Design review of an antibody Fv against a Terrimonas ferruginea iron chaperone

The starting design was an antibody Fv modelled against an iron chaperone from Terrimonas ferruginea, with both its heavy and light chains in contact. All structures and binding effects described here were computed, and none was measured. Numbering is sequential along each chain.

Starting design: VH: QVQLQQSGAELMKPGASVKISCKATGYDFTDHDIAWVKQRPGHGLEWIGEIRLYSGKTNYNEKFKGKATFTADTSSNTAYMQLSSLTSEDSAVYYCARDDDEIFIMEYWGQGTTLTVSS VL: DIQMTQTTSSLSASLGDRVTISCRASQDVGFLLNWYQQKPDGTVKLLIYYTEALASGVPSRFSGSGSGTDYSLTISNLEQEDIATYFCQQNEGRRITFGGGTKLEIK

Target: MAFTSIDAYIASCAAEHKEGLEQMRQIIRKAAPGAEEVISYAMPTFRLNDRNLIHFAANKNHIGLYPGPGVIEEFAAETTAYNGSKGSIHFPYDKALPKTLITRMVKAGIRRNEERAAKRAKK

Backbone model:
Amino acid sequence: MAFTSIDAYIASCAAEHKEGLEQMRQIIRKAAPGAEEVISYAMPTFRLNDRNLIHFAANKNHIGLYPGPGVIEEFAAETTAYNGSKGSIHFPYDKALPKTLITRMVKAGIRRNEERAAKRAKK
Amino acid sequence: QVQLQQSGAELMKPGASVKISCKATGYDFTDHDIAWVKQRPGHGLEWIGEIRLYSGKTNYNEKFKGKATFTADTSSNTAYMQLSSLTSEDSAVYYCARDDDEIFIMEYWGQGTTLTVSS
Amino acid sequence: DIQMTQTTSSLSASLGDRVTISCRASQDVGFLLNWYQQKPDGTVKLLIYYTEALASGVPSRFSGSGSGTDYSLTISNLEQEDIATYFCQQNEGRRITFGGGTKLEIK
Repeated sequence: MAFTSIDAYIASCAAEHKEGLEQMRQIIRKAAPGAEEVISYAMPTFRLNDRNLIHFAANKNHIGLYPGPGVIEEFAAETTAYNGSKGSIHFPYDKALPKTLITRMVKAGIRRNEERAAKRAKK
Repeated sequence: QVQLQQSGAELMKPGASVKISCKATGYDFTDHDIAWVKQRPGHGLEWIGEIRLYSGKTNYNEKFKGKATFTADTSSNTAYMQLSSLTSEDSAVYYCARDDDEIFIMEYWGQGTTLTVSS
Repeated sequence: DIQMTQTTSSLSASLGDRVTISCRASQDVGFLLNWYQQKPDGTVKLLIYYTEALASGVPSRFSGSGSGTDYSLTISNLEQEDIATYFCQQNEGRRITFGGGTKLEIK
């Protein structure tokens, strides 16, 4: 089923995963108060300046956070304790989310998003 | 519209080096990565690695370290892959693809460059 | 590395058929599973990303499904232009890996 909102997406998830997904959503929302919540690439997404800022997704055993490759690189040393892909960091459902770390990654994503918006405006 | 235009076919001798180009149009070149993929005849697709255009950082599949070198020229919106010390095992079609920097999908591909290494 | 297996290397089908191509991962890829089409002339095109999302311009007769380690691409109402090799690809691991491909021919 295609989802039209993050609410619908989370409602469709396994009951035991919903609290963690909602916590992730709230951390991002608080860190990026100007961002719009949408679904993009079939994932919960926050948009800023006509671009996607950050995504997250429910995986079988973890929440995947997709903060952008520049953010992944910037935080590589601080995220060594987590599994991940080249574009995501994996947060197991059975561990508390690191609110401060996620907030810092979202804010770095905002800075990069704003730099790209400024670059587009000059063209 | 996004397009990736690769350089033409190459016929090379063993031991030589070759540089394949991938010119990008239709988007801001430094917003995304360029991935390189190898396909030998009758084989599947093999990821060689990528270059992150906003930083210039490269990431290579261990199998291709020492074989492939990625560079880019942001003034011409062109990415390059150099293959060194060519052998017959390097005969393949090589693709570049734009690797989306948000979700890491390769939505746009070049047309491919055929490399033949023979004596 | 995550190994991607397409056990069917080639198959033949008739125009109008419904065809299913399977892909198995050596471990859970968390829906991060994409499908590519390679035409006989070598042109490569993204069809499906993240298990079931259609890429831009892809006809609705293509669909994807699966979870965990088992994924499928389905082509309904097979057309002549669907002659191609189909590759799955996972994006969960540190390195991208592709399945070996399934060559589709029309009888």

Acidic heavy-chain residues met basic ones on the target: heavy D31 and D101 paired with R116, heavy E50 and D99 with K86, and heavy D28 with K119. In CDR-H3, I103 lay against target Y41 and H55, and F104 against target P69, K86 and G87. Light Y49, Y50, L32 and E92 covered target Y41, M43, Y66 and H90, respectively. Each variant was built on, and compared with, the best design so far, called the incumbent.

Heavy Y54Q left predicted binding essentially unchanged. The CDR-H2 tyrosine had only grazed target R112, and the glutamine only grazed target R116, so little contact was at stake. The starting design remained the incumbent.

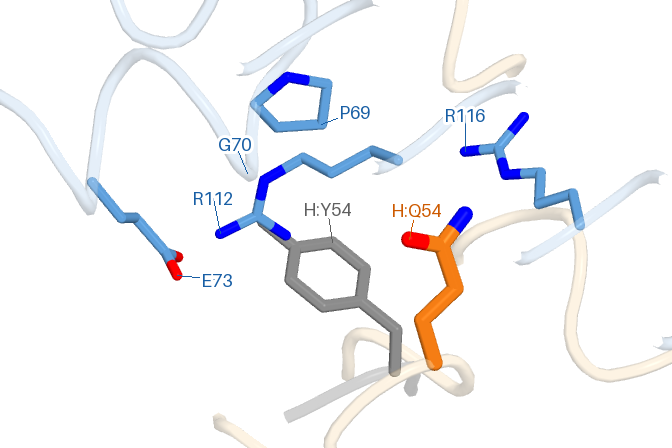
Heavy Y54Q, with the old side chain gray, the new one orange, and target residues including R112 and R116 blue. Dashes in these pictures mark polar contacts in a single prediction; a bond that most other predictions lack is treated as absent in the text.

Heavy E102F raised predicted affinity and was carried forward. The CDR-H3 glutamate had hydrogen-bonded to target N52, whereas the phenylalanine settled against target L53, H55, P67 and G68. This largely nonpolar patch probably suited a ring better than a carboxylate, which is costly to remove from water. Elsewhere, heavy D100 gained a hydrogen bond to target Y41 and heavy K57 a salt bridge to target E73, while heavy D28 and D99 lost their bridges to target K119 and K86.

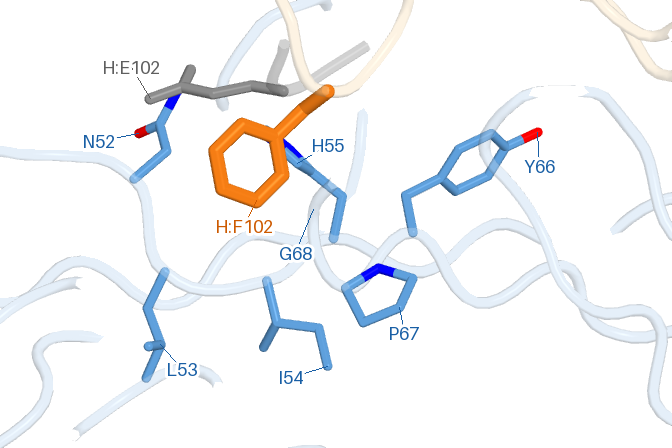
Heavy E102F among target N52, L53, H55, P67 and G68.

Light D28W with light R94Y made no appreciable difference to predicted affinity, and neither was kept. The tryptophan rested more fully on target K60 than the aspartate had, and the tyrosine exchanged a faint contact with target K86 for packing against G84 and S85. Added contact with these target loops apparently offered no net benefit.

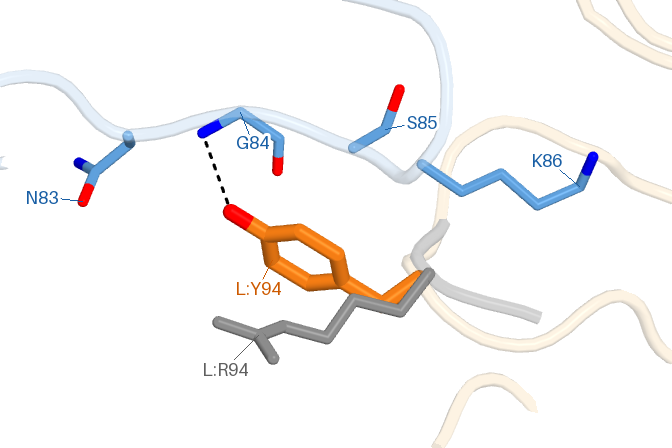
Light R94Y beside target G84, S85 and K86.

Heavy T30Y and light E92T together reduced predicted binding and were dropped. Heavy position 30 merely shifted a glancing contact from target K123 to R116. Light E92 had hydrogen-bonded to target H90 and, through its backbone, to S85, while the shorter threonine only brushed target G84 and S85. Those lost bonds were the likelier cause, although the mutations were not separated.

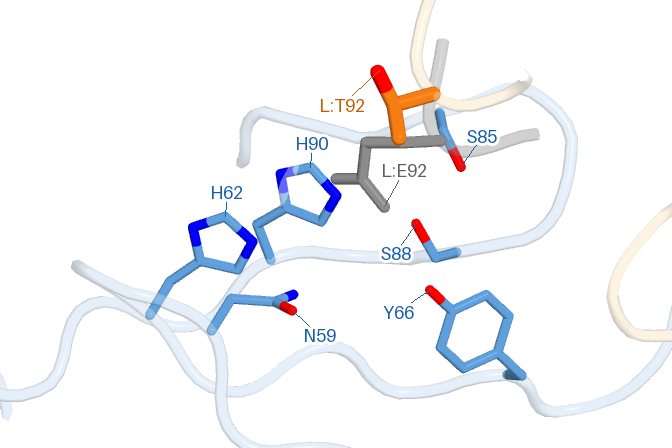
Light E92T with target Y66, S85, S88 and H90.

Combining heavy D28G, E50L and D99A gave a predicted loss, so the incumbent stood. Heavy D28 had formed a salt bridge with target K123, and heavy E50 with target K86; neither replacement held a lasting contact. Heavy position 99 had none before or after. Removing the lysines' acidic partners plausibly explained the loss, but no single mutation could be blamed.

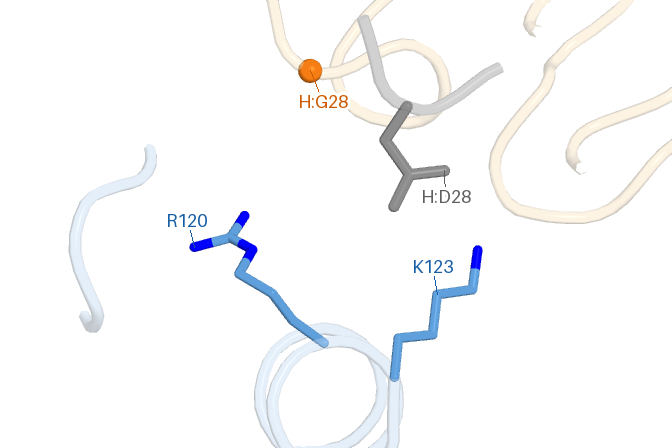
Heavy D28G with target R120 and K123.

With heavy I103L and light R94K, predicted affinity held level, and the pair was not adopted. Leucine preserved the isoleucine's packing against target Y41, M43 and Y66, though not H55, suggesting that this surface accepted either aliphatic shape. The lysine, like the arginine before it, only skimmed the target loop around K86.

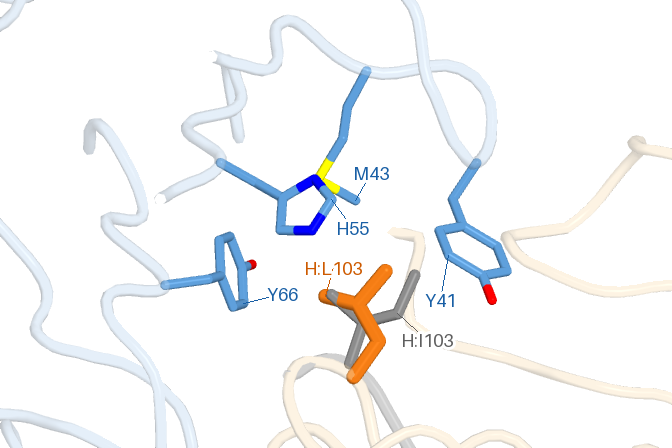
Heavy I103L among target Y41, M43, H55 and Y66.

Light E92Y improved predicted binding and became part of the incumbent. In place of the glutamate's hydrogen bonds to target S85 and H90, the tyrosine packed against both, and its backbone hydrogen-bonded to that of target K86. Light R94 added a backbone hydrogen bond to the same lysine, and light I96 packed against it. The ring may have seated CDR-L3 more closely, reaching H90 as threonine had not.

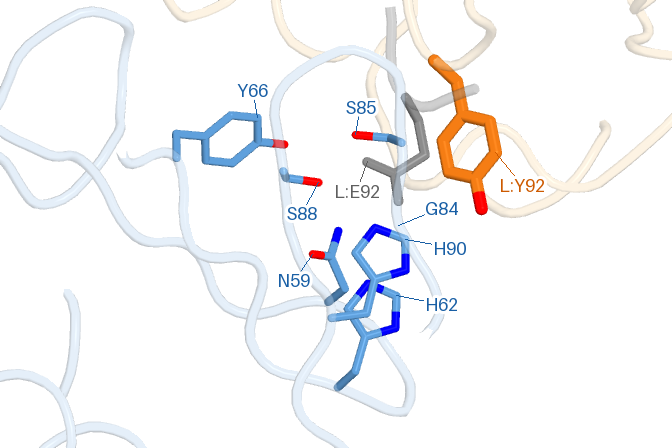
Light E92Y with target H62, Y66, S85 and H90.

Light N91D lowered predicted affinity and was discarded. The asparagine had scarcely reached target K86, and the aspartate scarcely reached S85, so direct contacts explained little. Nearby, light Y92 lost its packing against target S85, and both light Y92 and R94 lost backbone hydrogen bonds to target K86. The new charge may have unsettled CDR-L3.

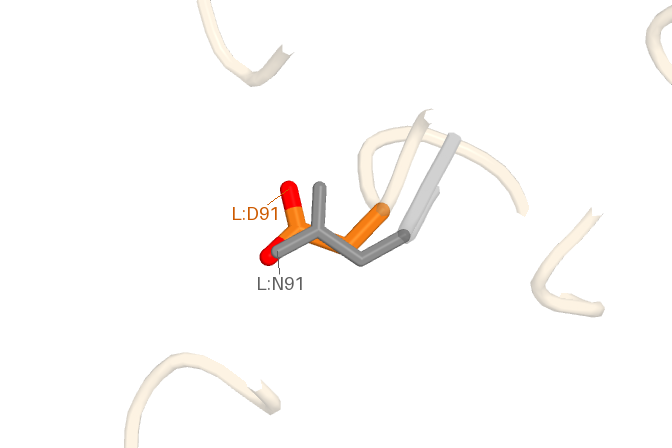
Light N91D, with no target residue near enough to be drawn.

Heavy D101E paired with light L32H produced no clear change in predicted binding, leaving the incumbent in place. The longer acid kept the salt bridge to target R116 and added one to R51, but gave up packing against P69. Histidine lay against target Y66 as leucine had, and also hydrogen-bonded to it. The new polar contacts may only have repaid the cost of displacing water.

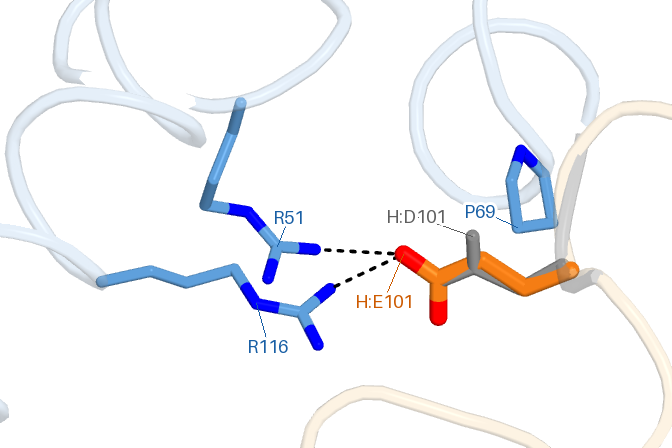
Heavy D101E with target R51, P69 and R116.

When light G30D was combined with light N91D, predicted affinity fell, and both were set aside. Light position 30 traded a backbone hydrogen bond to target N59 for packing against N59 and K60 and a bond to the K60 backbone. Light position 91 remained marginal, while light Y92 again lost its hold on target S85 and K86. N91D, already unfavorable alone, was the stronger suspect.

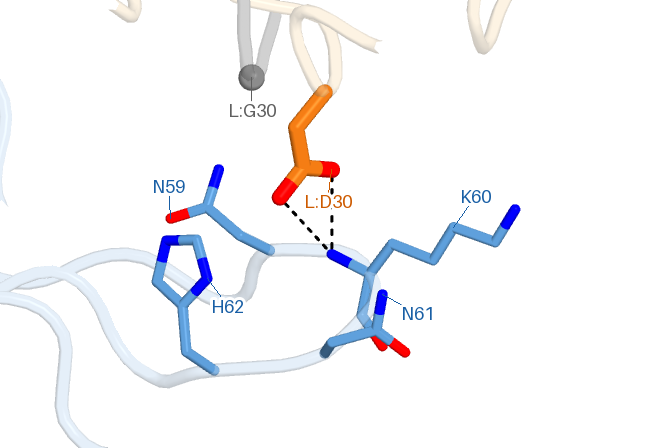
Light G30D beside target N59, K60, N61 and H62.

Heavy D31K caused a large predicted loss and was rejected. In the incumbent, this CDR-H1 aspartate lay against target R51 and formed salt bridges with R51 and R120. Lysine removed those bridges and placed a positive charge close to R51, most likely turning attraction into repulsion.

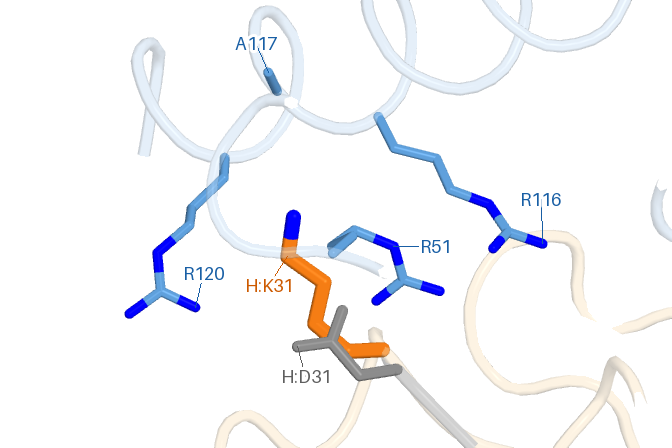
Heavy D31K with target R51, R116 and R120.

Light G30D alone left predicted affinity about where it was and was not retained. Packing against target N59 and a hydrogen bond to target H62 replaced the glycine's backbone bond to N59. This apparently even trade strengthened the case against light N91D in the earlier pairing.

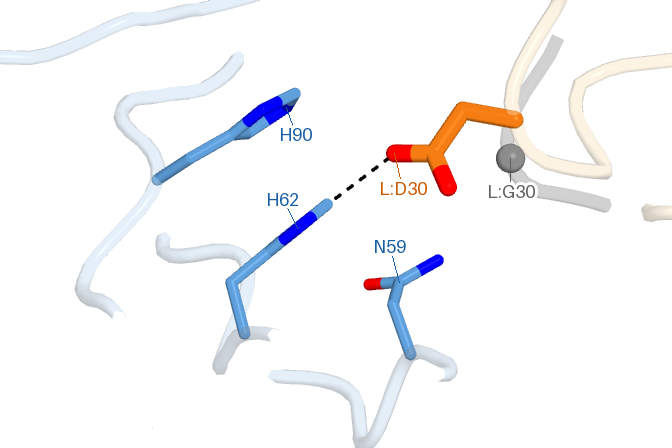
Light G30D with target N59, H62 and H90.

For the variant carrying heavy Y54E, light F31S and light N91D, predicted affinity decreased, and the incumbent stayed. Heavy position 54 went from packing against target R116 to a salt bridge with it, while the serine lost the phenylalanine's contact with target N59. Light position 91 still only grazed target K86, and light R94 lost its backbone bond to that lysine. Since N91D could account for a loss by itself, the other mutations could not be judged.

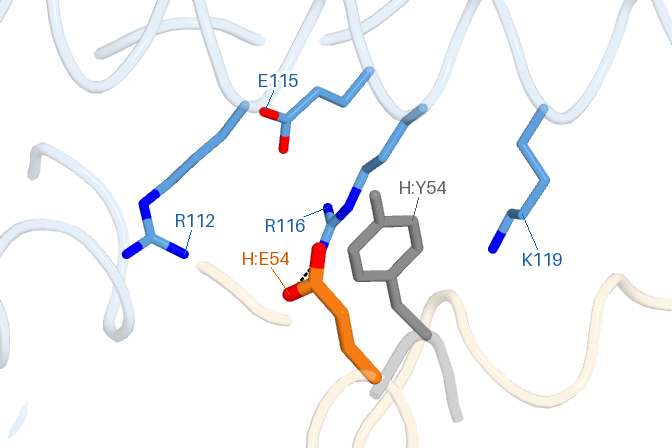
Heavy Y54E with target R112, E115, R116 and K119.

Light L32P was roughly neutral for predicted binding and was not carried forward. Proline gave up the leucine's contact with target Y66, which light Y50 took over, perhaps in compensation. Light Y92 also lost its contacts with target S85 and K86, so their loss alone could not readily explain the N91D results.

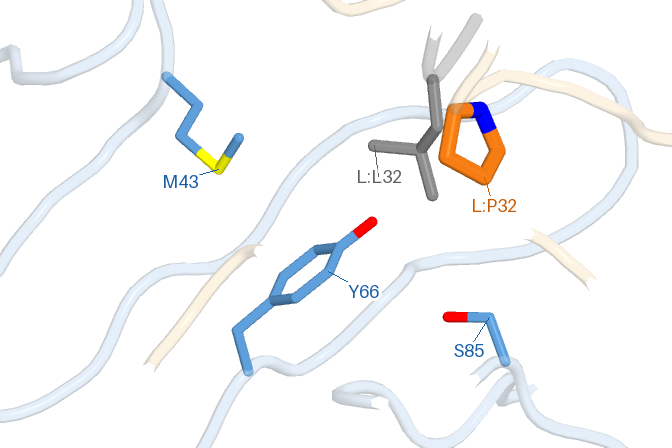
Light L32P with target M43, Y66 and S85.

Heavy D100E, heavy D101E and light L32H together brought a predicted gain and formed the new incumbent. Heavy E100 still lay against target Y41 but lacked the aspartate's hydrogen bond. Heavy E101 retained the contacts with target P69 and R116, and light H32 added target S85 to the existing packing against Y66. The latter two mutations had been neutral on the same incumbent, which pointed to D100E, at least in their company. Its own contacts did not show why.

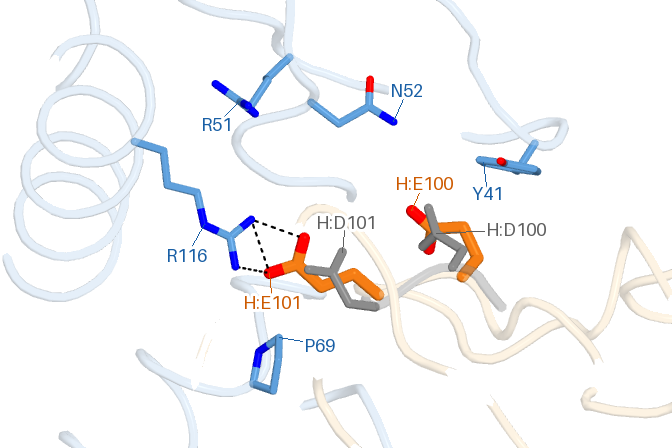
Heavy D100E and D101E with target Y41, R51, P69 and R116.

With heavy D33F and D99E, predicted affinity increased, and both were kept. Neither aspartate had been in steady contact with the target. The phenylalanine packed against target P69, which heavy R52 vacated, while the glutamate just reached target K86. Covering the proline with an aromatic ring may have outweighed the loss of salt bridges from heavy D28 and D31 to target R120, but neither mutation was tried alone.

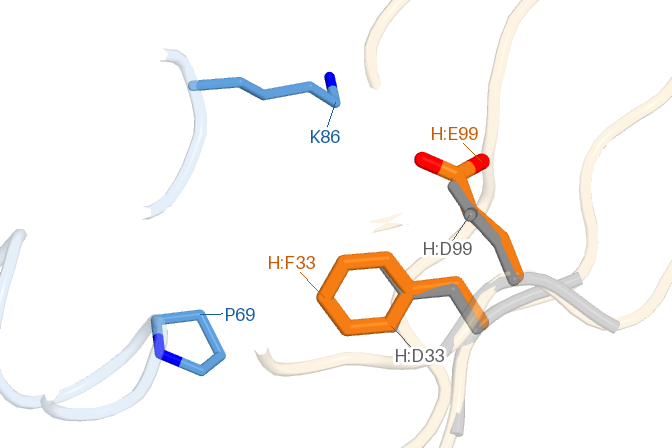
Heavy D33F and D99E with target P69 and K86.

That variant was the best overall, with a large predicted gain over the start and a confidently modelled interface. It carried heavy D33F, D99E, D100E, D101E and E102F, and light L32H and E92Y.

Final design: VH: QVQLQQSGAELMKPGASVKISCKATGYDFTDHFIAWVKQRPGHGLEWIGEIRLYSGKTNYNEKFKGKATFTADTSSNTAYMQLSSLTSEDSAVYYCAREEEFIFIMEYWGQGTTLTVSS VL: DIQMTQTTSSLSASLGDRVTISCRASQDVGFHLNWYQQKPDGTVKLLIYYTEALASGVPSRFSGSGSGTDYSLTISNLEQEDIATYFCQQNYGRRITFGGGTKLEIK

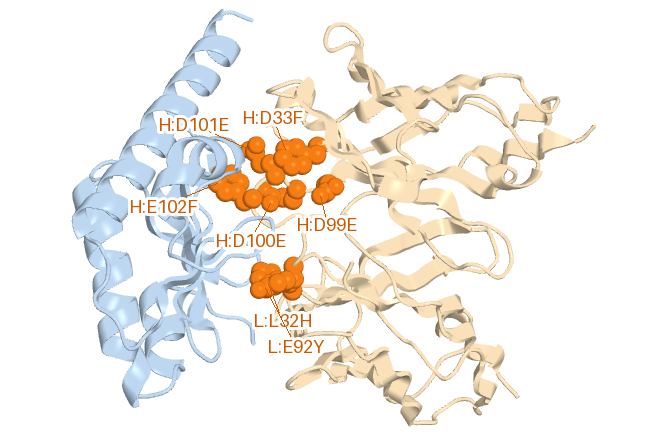
The final complex, with the target pale blue, the binder pale orange and side chains that differ from the start as orange spheres.

The predictions favored aromatic side chains at heavy 102, against target L53, H55, P67 and G68, and at light 92, against target S85 and H90; each was supported by a single mutation. Phenylalanine at heavy 33, glutamates at heavy 99 to 101 and histidine at light 32 were favored only in combinations. Hydrophobic heavy 103 and 104 and the tyrosines at light 49 and 50 completed the packing around target Y41, M43, Y66 and K86.

They also favored acids facing the target's basic residues, most clearly at heavy 31 opposite R51, and probably at heavy 101 opposite R51 and R116 and heavy 50 opposite K86. The changes to avoid were a positive charge at heavy 31, aspartate at light 91 and, less certainly, a short side chain at light 92 or the joint removal of the acids at heavy 28, 50 and 99. Extra aromatic bulk at light 28 and 94 brought no predicted benefit.